Mutating a minibinder against Gene Transfer Agent

A tryptophan on a strand marks this site on the target, Gene Transfer Agent (GTA). The site also includes a phenylalanine and a leucine in a loop, and several arginines. The binder is a helical protein of 79 residues. All structures and outcomes here are computed, not measured, and real binding may differ.

Target sequence: MKRTPFLNRRLHLESAQRVPDGSGGFVVTWEALGSLWAEVTALHSTKRAGPEITVARQSFRIVVRSAPVGAPSRPEPGQRFREGNRAFVIRSVAELNARGRYLSCLADEEISI

Starting binder: SEEELRELQERLVRRRHQRLADLFDQIEDRLEEGGRRARREAERLLEAAARAIQEFRALRQEGLAEYFKNMYNYFRSQL

In silico complex, binder last:
């Protein structure tokens, strides 16, 4: 890719943790790992047209720089990005180019419809 | 119009972001090469980045300016 990503949106990277609930079970909580700047692009806007859909899933490409300073850990599948009340669960992470300075994350947002 | 001014502002921010991103990519390239000549070039590029960061602050992009300033400080410490 020859275009430099425009990292104009601030996202928060979070990791899932299983925490004992004190009654023999667990709850999943999200630990903030830090914030980073990203380019967020919606992928193929395919709204499902169907008789009933309680949750829709929208895919996004989220590009970040793998810069070392002040940045959280490298994004990993299973983690999520958060922007306010919106959450994007990371499905895969790949290097955007051979230099490895930009990471392309495929992520899904669940949307109630 | 207000919309035209907003669009101009967004183009300027994108252009300044592009310049800074390109500068830091070049700085990282020089630091990976190593050696006295590459170090000298990285120093020149860091000076250009510092100036570009000041221009970015003038566009009232404090969050992004802070992001690039942190990157500047990191790479300068590698010299």
């Amino acid at each position: 890719m020859k275009r430099t990503p425009f990292l104009n949106r601030r996202l928060h990277l979070e990791s899932a943790q299983r925490v004992p609930d004190g009654s023999g079970g667990f709850v999943v909580t999200w630990e903030a790992l830090g914030s980073l700047w990203a380019e967020v692009t919606a992928l193929h806007s395919t709204k499902r047209a169907g008789p009933e859909i309680t949750v829709a899933r929208q895919s996004f490409r989220i590009v970040v720089r793998s810069a070392p300073v002040g940045a959280p850990s490298r994004p990993e599948p299973g983690q999520r990005f958060r922007e306010g009340n919106r959450a994007f669960v990371i499905r895969s992470v790949a290097e955007l180019n051979a230099r490895g300075r930009y990471l392309s994350c495929l992520a899904d947002e669940e949307i109630s419809i | 119009s207000e919309e035209e001014l907003r669009e101009l502002q967004e183009r300027l921010v994108r252009r300044r972001h592009q310049r800074l991103a390109d500068l830091f990519d070049q700085i990282e390239d020089r630091l990976e090469e190593g050696g006295r000549r590459a170090r000298r070039e990285a120093e020149r590029l860091l000076e250009a980045a510092a100036r570009a960061i000041q221009e970015f602050r003038a566009l009232r992009q404090e969050g992004l300016a802070e992001y690039f300033k942190n990157m500047y400080n990191y790479f300068r410490s590698q010299l």

Each candidate is compared with the parent sequence, the best design so far. Mutated residues always belong to the binder, and the partners they touch belong to the target.

1. The candidate has aspartate in place of Glu32, which forms a salt bridge with Arg101, and valine in place of Tyr74, which rests on Pro68 and Val69. The prediction is essentially no change in affinity, and the parent sequence stays. Asp32 keeps the bridge, while Val74 only grazes Val69. A shorter acid apparently suffices, and the tyrosine ring may contribute little.

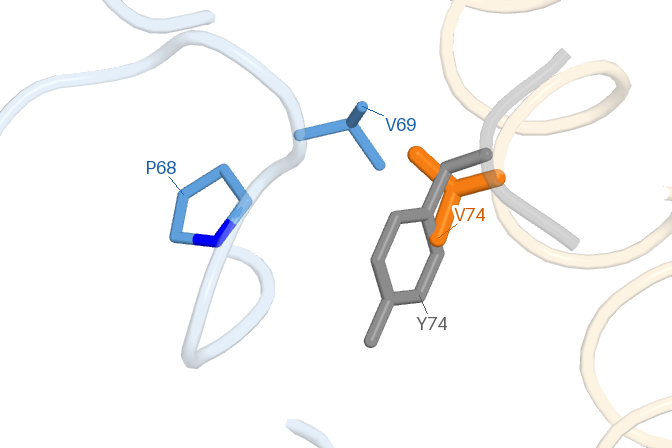
Valine in place of Tyr74 beside target Pro68 and Val69, with the old side chain gray, the new one orange and target residues blue. Each close-up shows one of several predicted models, with close polar atoms joined by dashes; the discussion ignores those that don't recur across predictions.

2. Glutamate goes in place of Arg14, which lies against Phe6 near the like-charged Arg3, and serine in place of Asp25, which pairs with Arg65 and hydrogen-bonds to Arg101 through backbone. Phenylalanine in place of Leu64 and alanine in place of Tyr67 alter residues touching Trp37. So edited, the binder is predicted to bind much less strongly. It cannot be placed reliably, but losing both an acid and an aromatic contact plausibly outweighs any relief of repulsion.

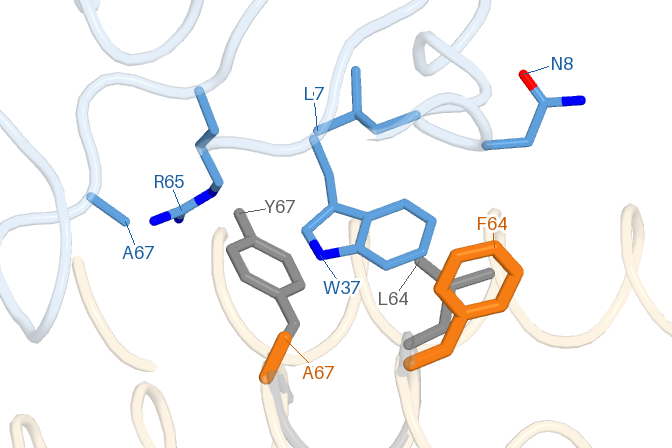
Phenylalanine in place of Leu64 and alanine in place of Tyr67, overlaid on the parent's pose near target Leu7, Trp37 and Arg65.

3. This candidate carries tryptophan in place of Arg14, arginine in place of Gln18, threonine in place of Asp29 and isoleucine in place of Leu64. The old residues respectively touch Phe6, hydrogen-bond to Thr4, bridge Arg99 and Arg101, and contact Trp37. After these mutations, predicted affinity is far lower. No dependable complex emerges. Neutral threonine cannot replace the salt bridges, though any of the mutations could contribute.

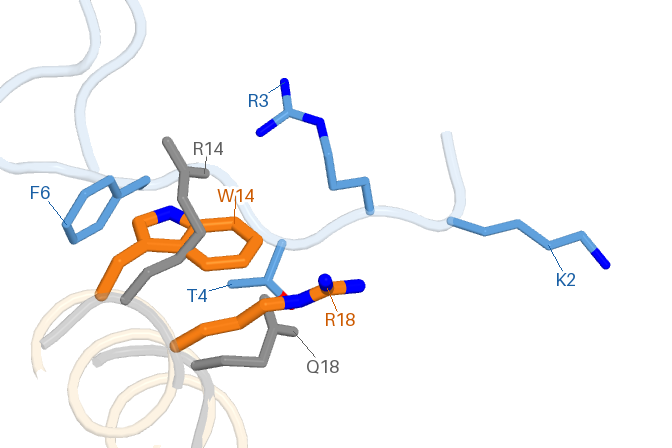
Tryptophan in place of Arg14 and arginine in place of Gln18, overlaid on the parent's pose near target Arg3, Thr4 and Phe6.

4. Arginine goes in place of Gln18, the hydrogen-bond partner of Thr4, and alanine in place of Glu66, which has no steady partner. Swapping these in is expected to make a much stronger binder, and both carry forward in the new parent sequence. Arg18 only brushes Arg3 and Thr4, Ala66 makes no lasting contact, and binder Asp25 gains a hydrogen bond to Tyr102. These contacts hardly explain so large a gain, and neither mutation can be credited alone.

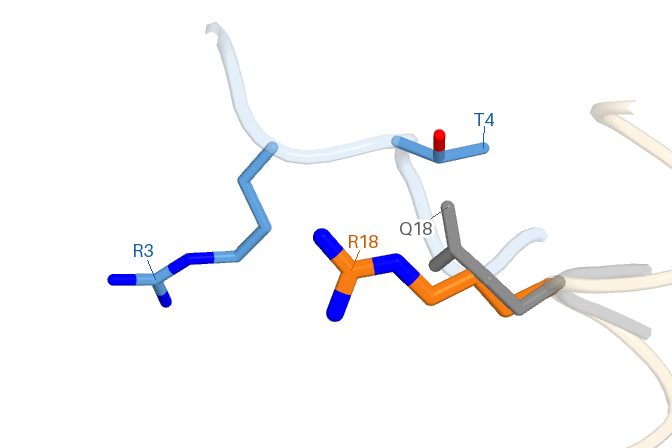
Arginine in place of Gln18, beside target Arg3 and Thr4.

5. The mutations are arginine in place of Leu64, which touches Trp37, and lysine in place of Tyr74, which touches Pro68 and Val69. The computed result is a large loss in affinity. Arg64 still meets Trp37, but Lys74 sits near the target's Arg65, where repulsion is likely. Elsewhere, binder Val13 leaves Phe6 and binder Phe75 leaves Pro68. New contacts from His17 to Trp37, Arg18 to Phe6 and Asp25 to Thr4 apparently do not compensate.

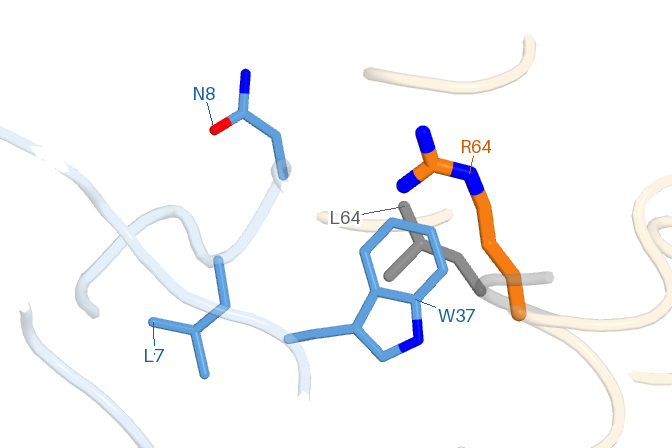
Arginine in place of Leu64, beside target Leu7, Asn8 and Trp37.

6. Arginine goes in place of Ala21, which skims Thr4 and Tyr102, and tryptophan in place of Met71, which leans on Arg65. With these mutations, the binder is expected to hold the target far less strongly. Its position is uncertain. Both side chains grow, so crowding is a possible cause.

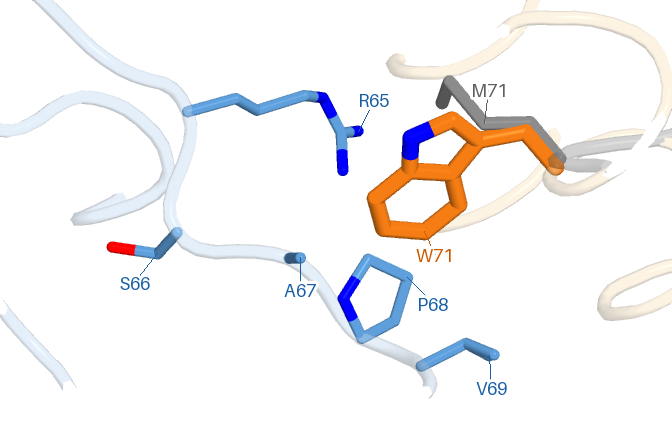
Tryptophan in place of Met71, overlaid on the parent's pose near target Arg65, Pro68 and Val69.

7. This candidate has glutamine in place of Arg14, which contacts Phe6, and tyrosine in place of Arg18, which brushes Arg3 and Thr4. It adds leucine in place of Ala21, at the edge of Thr4 and Tyr102, and phenylalanine in place of Gly63, which grazes Trp37. Afterwards, modelled affinity is much lower, with no trustworthy arrangement. The small residues at 21 and 63 may be what lets the helices approach closely.

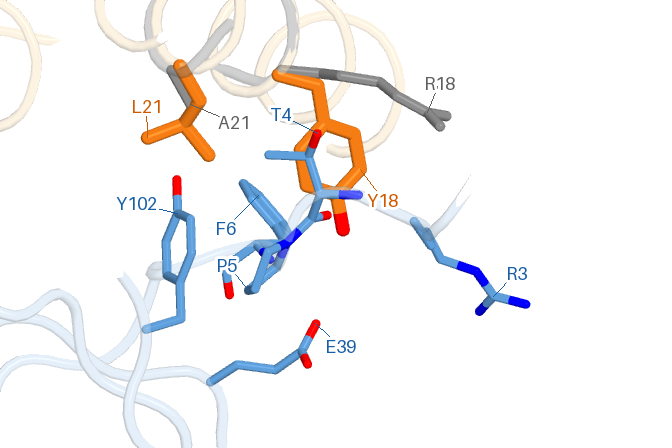
Tyrosine in place of Arg18 and leucine in place of Ala21, overlaid on the parent's pose near target Thr4, Phe6 and Tyr102.

8. Asparagine goes in place of Asp25, which engages Arg65, Arg101 and Tyr102, and methionine in place of Glu28, which bridges Arg65 and Arg101. The swaps leave a far weaker predicted binder with no settled position. Asparagine keeps aspartate's shape and methionine roughly keeps glutamate's length, so the lost negative charge is the likeliest reason.

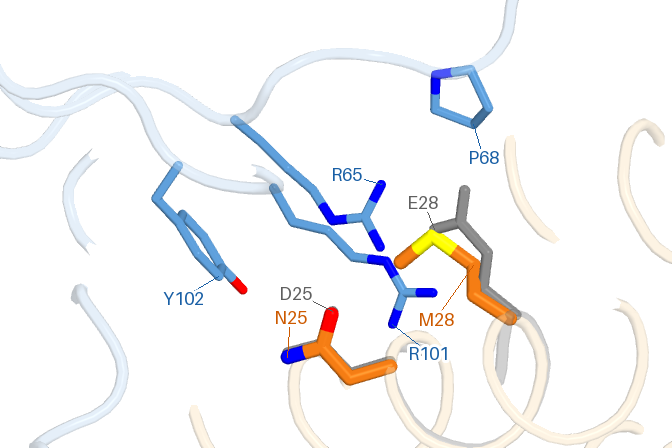
Asparagine in place of Asp25 and methionine in place of Glu28, overlaid on the parent's pose near target Arg65, Arg101 and Tyr102.

9. The candidate carries leucine in place of Phe24, which lightly touches Arg65, and glutamine in place of Glu32, a salt-bridge partner of Arg101. The model gives a loss in affinity. The binder sits differently, and neither new residue holds a contact. Since aspartate kept the bridge in candidate 1, position 32 may depend on charge more than length, although Leu24 is not ruled out.

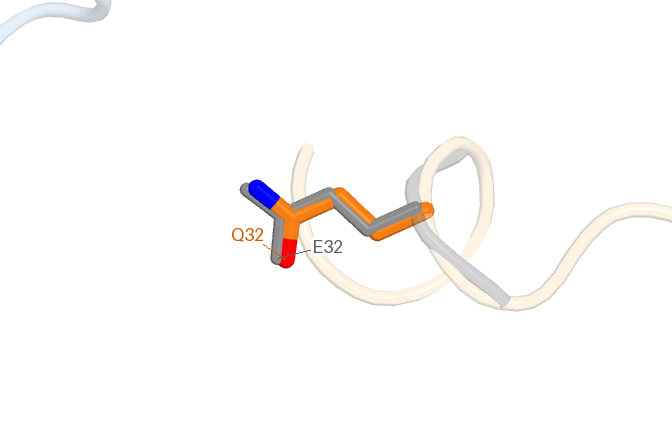
Glutamine in place of Glu32, with the old binder overlaid on the new pose and no target residue close enough to draw.

10. Glutamine goes in place of His17, which lies against Phe6 and Leu7 and hydrogen-bonds to the Leu7 backbone, and glutamine also goes in place of Leu64, next to Trp37. Edited this way, the binder is predicted to bind much less strongly. No reliable placement is found. Flexible, polar side chains may cover this hydrophobic patch poorly.

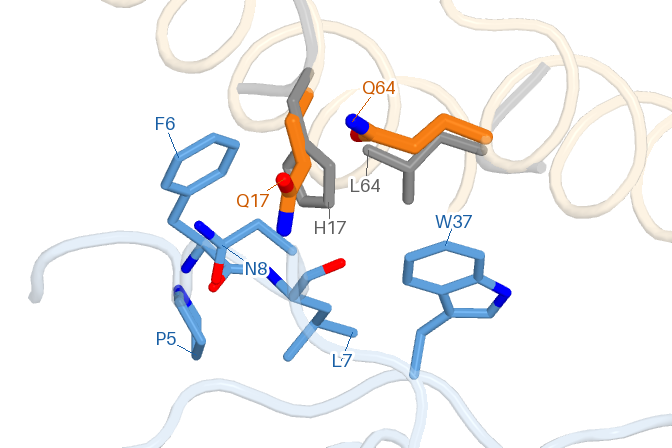
Glutamine in place of both His17 and Leu64, overlaid on the parent's pose near target Phe6, Leu7 and Trp37.

11. Methionine in place of Asp25, lysine in place of Glu28 and glutamate in place of Asp29 change the acids facing Arg65, Arg99 and Arg101. Glutamate in place of Tyr67 changes a partner of Trp37. After these mutations, expected affinity is far lower, and the complex is unresolved. Lys28 probably repels the arginines, while Glu67 would bring charge to a hydrophobic surface.

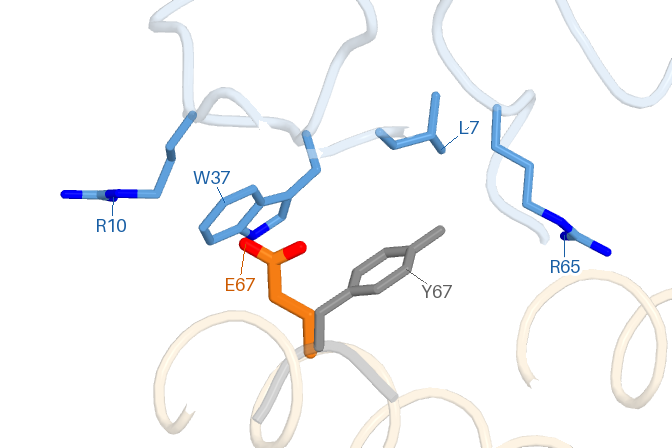
Glutamate in place of Tyr67, overlaid on the parent's pose near target Leu7, Trp37 and Arg65.

12. Histidine goes in place of Asp22, which hydrogen-bonds to Thr4, and lysine in place of Glu28, which pairs with Arg65 and Arg101. Isoleucine in place of Leu64 and methionine in place of Tyr67 alter the contacts with Trp37. Swapping these in gives a much weaker predicted binder that cannot be positioned with confidence. The helix 3 residues stay hydrophobic, making the charge reversal at 28 a leading suspect, though it is not isolated.

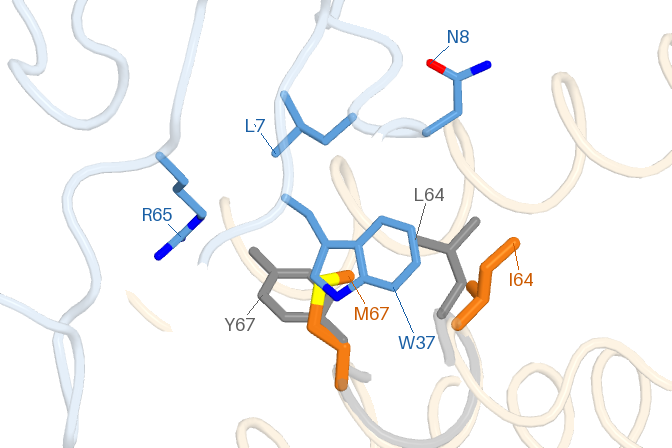
Methionine in place of Tyr67 and isoleucine in place of Leu64, overlaid on the parent's pose near target Leu7, Trp37 and Arg65.

13. This candidate has valine in place of Arg18 and tyrosine in place of Phe24, which respectively brush Arg3 and Thr4, and Arg65. It also has tryptophan in place of Tyr67, against Trp37, and lysine in place of Tyr74, against Pro68 and Val69. The prediction is a large loss in affinity. Without a dependable structure the cause is unclear, but Lys74 recurs from candidate 5, and the larger ring at 67 may not fit.

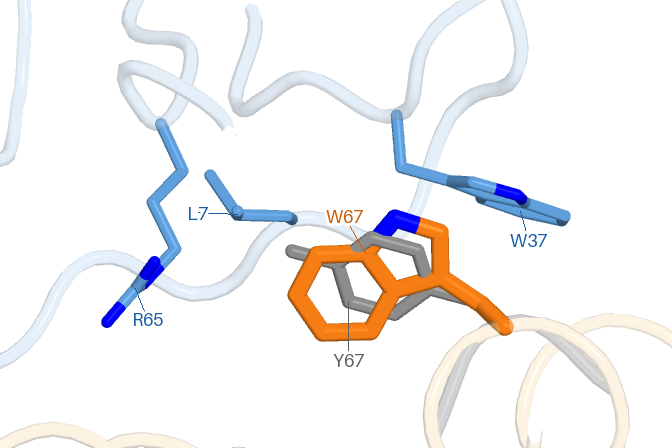
Tryptophan in place of Tyr67, overlaid on the parent's pose near target Leu7, Trp37 and Arg65.

14. Asparagine goes in place of His17, which engages Phe6 and Leu7, and leucine in place of Phe24, which grazes Arg65. Isoleucine in place of Leu8 and glutamate in place of Arg19 change residues without steady partners. So edited, the binder is predicted to bind more strongly, and all four mutations join the parent sequence. Asn17 touches Phe6 and hydrogen-bonds to the Pro5 backbone, Leu24 still grazes Arg65, and Ile8 and Glu19 remain unpartnered. In helix 3, Leu64 moves from Trp37 to Phe6, Ala66 meets Trp37, and Tyr67 reaches Leu7. Hydrogen bonds from Asp22 to Thr4 and Asp25 to Tyr102 disappear. Better hydrophobic packing may explain the gain, but no single mutation can claim it.

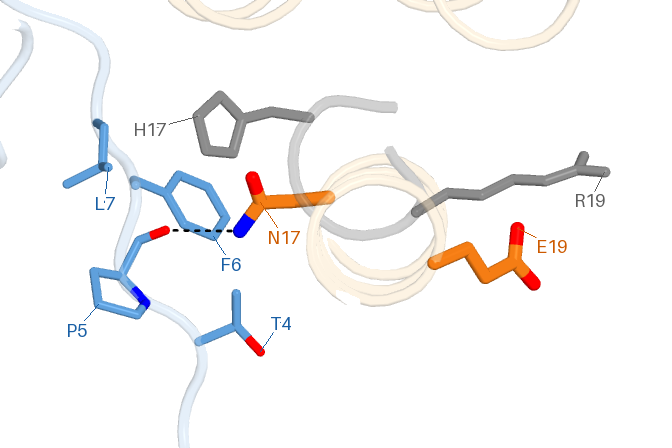
Asparagine in place of His17 and glutamate in place of Arg19, with target Thr4, Pro5, Phe6 and Leu7.

15. The mutations are tyrosine in place of Arg16 and tyrosine in place of Phe68, neither of which steadily touches the target. Afterwards, predicted affinity is lower. Neither tyrosine finds a partner. Binder Asn17 gains a hydrogen bond to the Thr4 backbone, while Asp25 loses its backbone bond to Arg101, so the effect seems indirect.

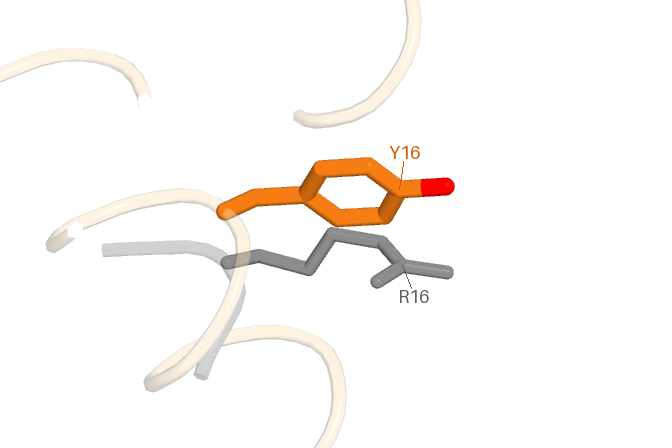
Tyrosine in place of Arg16, with no target residue close enough to draw.

16. Glutamate goes in place of Arg57 in helix 2, and tyrosine in place of Phe68 in helix 3, both without regular target contact. The swaps are expected to leave a weaker binder. Neither new residue engages the target, so contacts do not explain this. Tyr68 is shared with candidate 15, and its hydroxyl might disturb the binder's own packing.

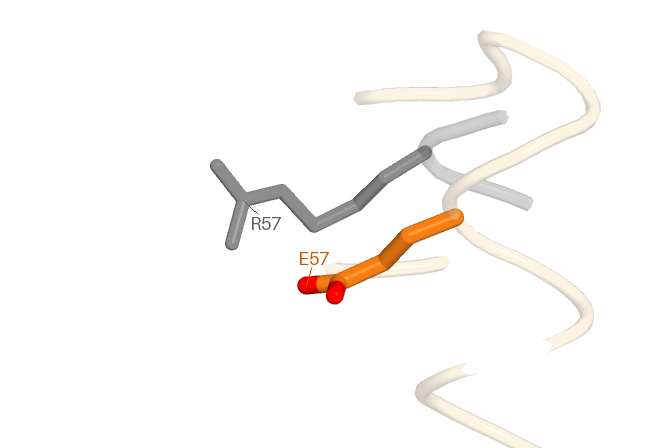
Glutamate in place of Arg57, with no target residue close enough to draw.

17. The candidate has arginine in place of Ala65 and arginine in place of Lys69, helix 3 residues with no steady partner. The computed outcome is a large loss in affinity. The binder shifts, although neither arginine holds on to the target. Contacts offer no direct explanation, but extra bulk or charge may unsettle this helix.

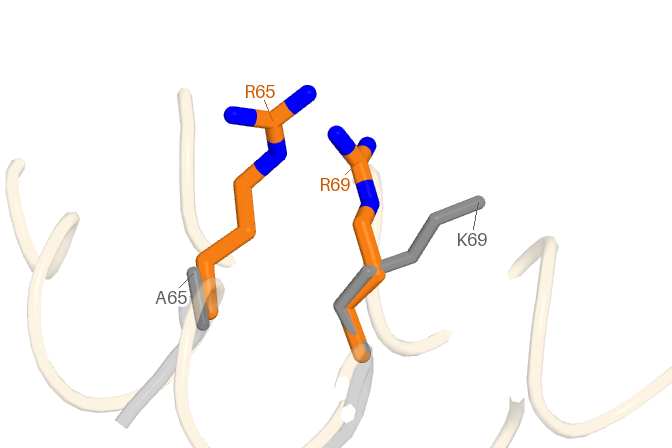
Arginine in place of both Ala65 and Lys69, with the old binder overlaid on the new pose and no target residue close enough to draw.

The best design is candidate 14, with a confidently modelled interface and far higher predicted affinity than the starting binder. It carries Arg18 and Ala66 from candidate 4, plus Ile8, Asn17, Glu19 and Leu24.

Final binder: SEEELREIQERLVRRRNRELADLLDQIEDRLEEGGRRARREAERLLEAAARAIQEFRALRQEGLAAYFKNMYNYFRSQL

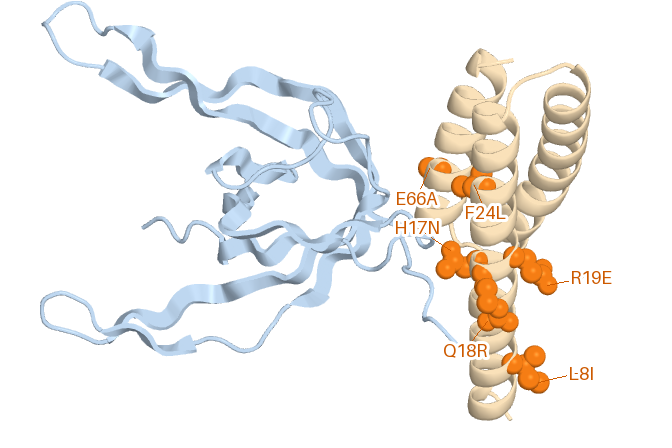
The final complex, with the target pale blue, the binder pale orange and side chains that differ from the start as orange spheres.

The predictions favor a binder that serves two surfaces. The target's Arg65, Arg99 and Arg101 call for acids along helix 1: Asp25, Glu28, Asp29 and either glutamate or aspartate at 32. The target's Phe6, Leu7 and Trp37 call for close, largely nonpolar packing. Binder Val13 and Arg14 cover Phe6, helped by the short, polar Asn17, which also hydrogen-bonds to the target's backbone. In helix 3, Leu64, Ala66, Tyr67 and Asn70 fit against the loop and tryptophan, while Met71 lies along the target's Arg65.

The predictions argue against neutralizing or reversing the acids, putting lysine at 74, adding bulk at 21, 63 or 71, and making 64 polar or 67 charged. Even binder positions without target contact, such as 65, 68 and 69, deserve care. Because every candidate combines mutations, these preferences are inferences from groups of changes.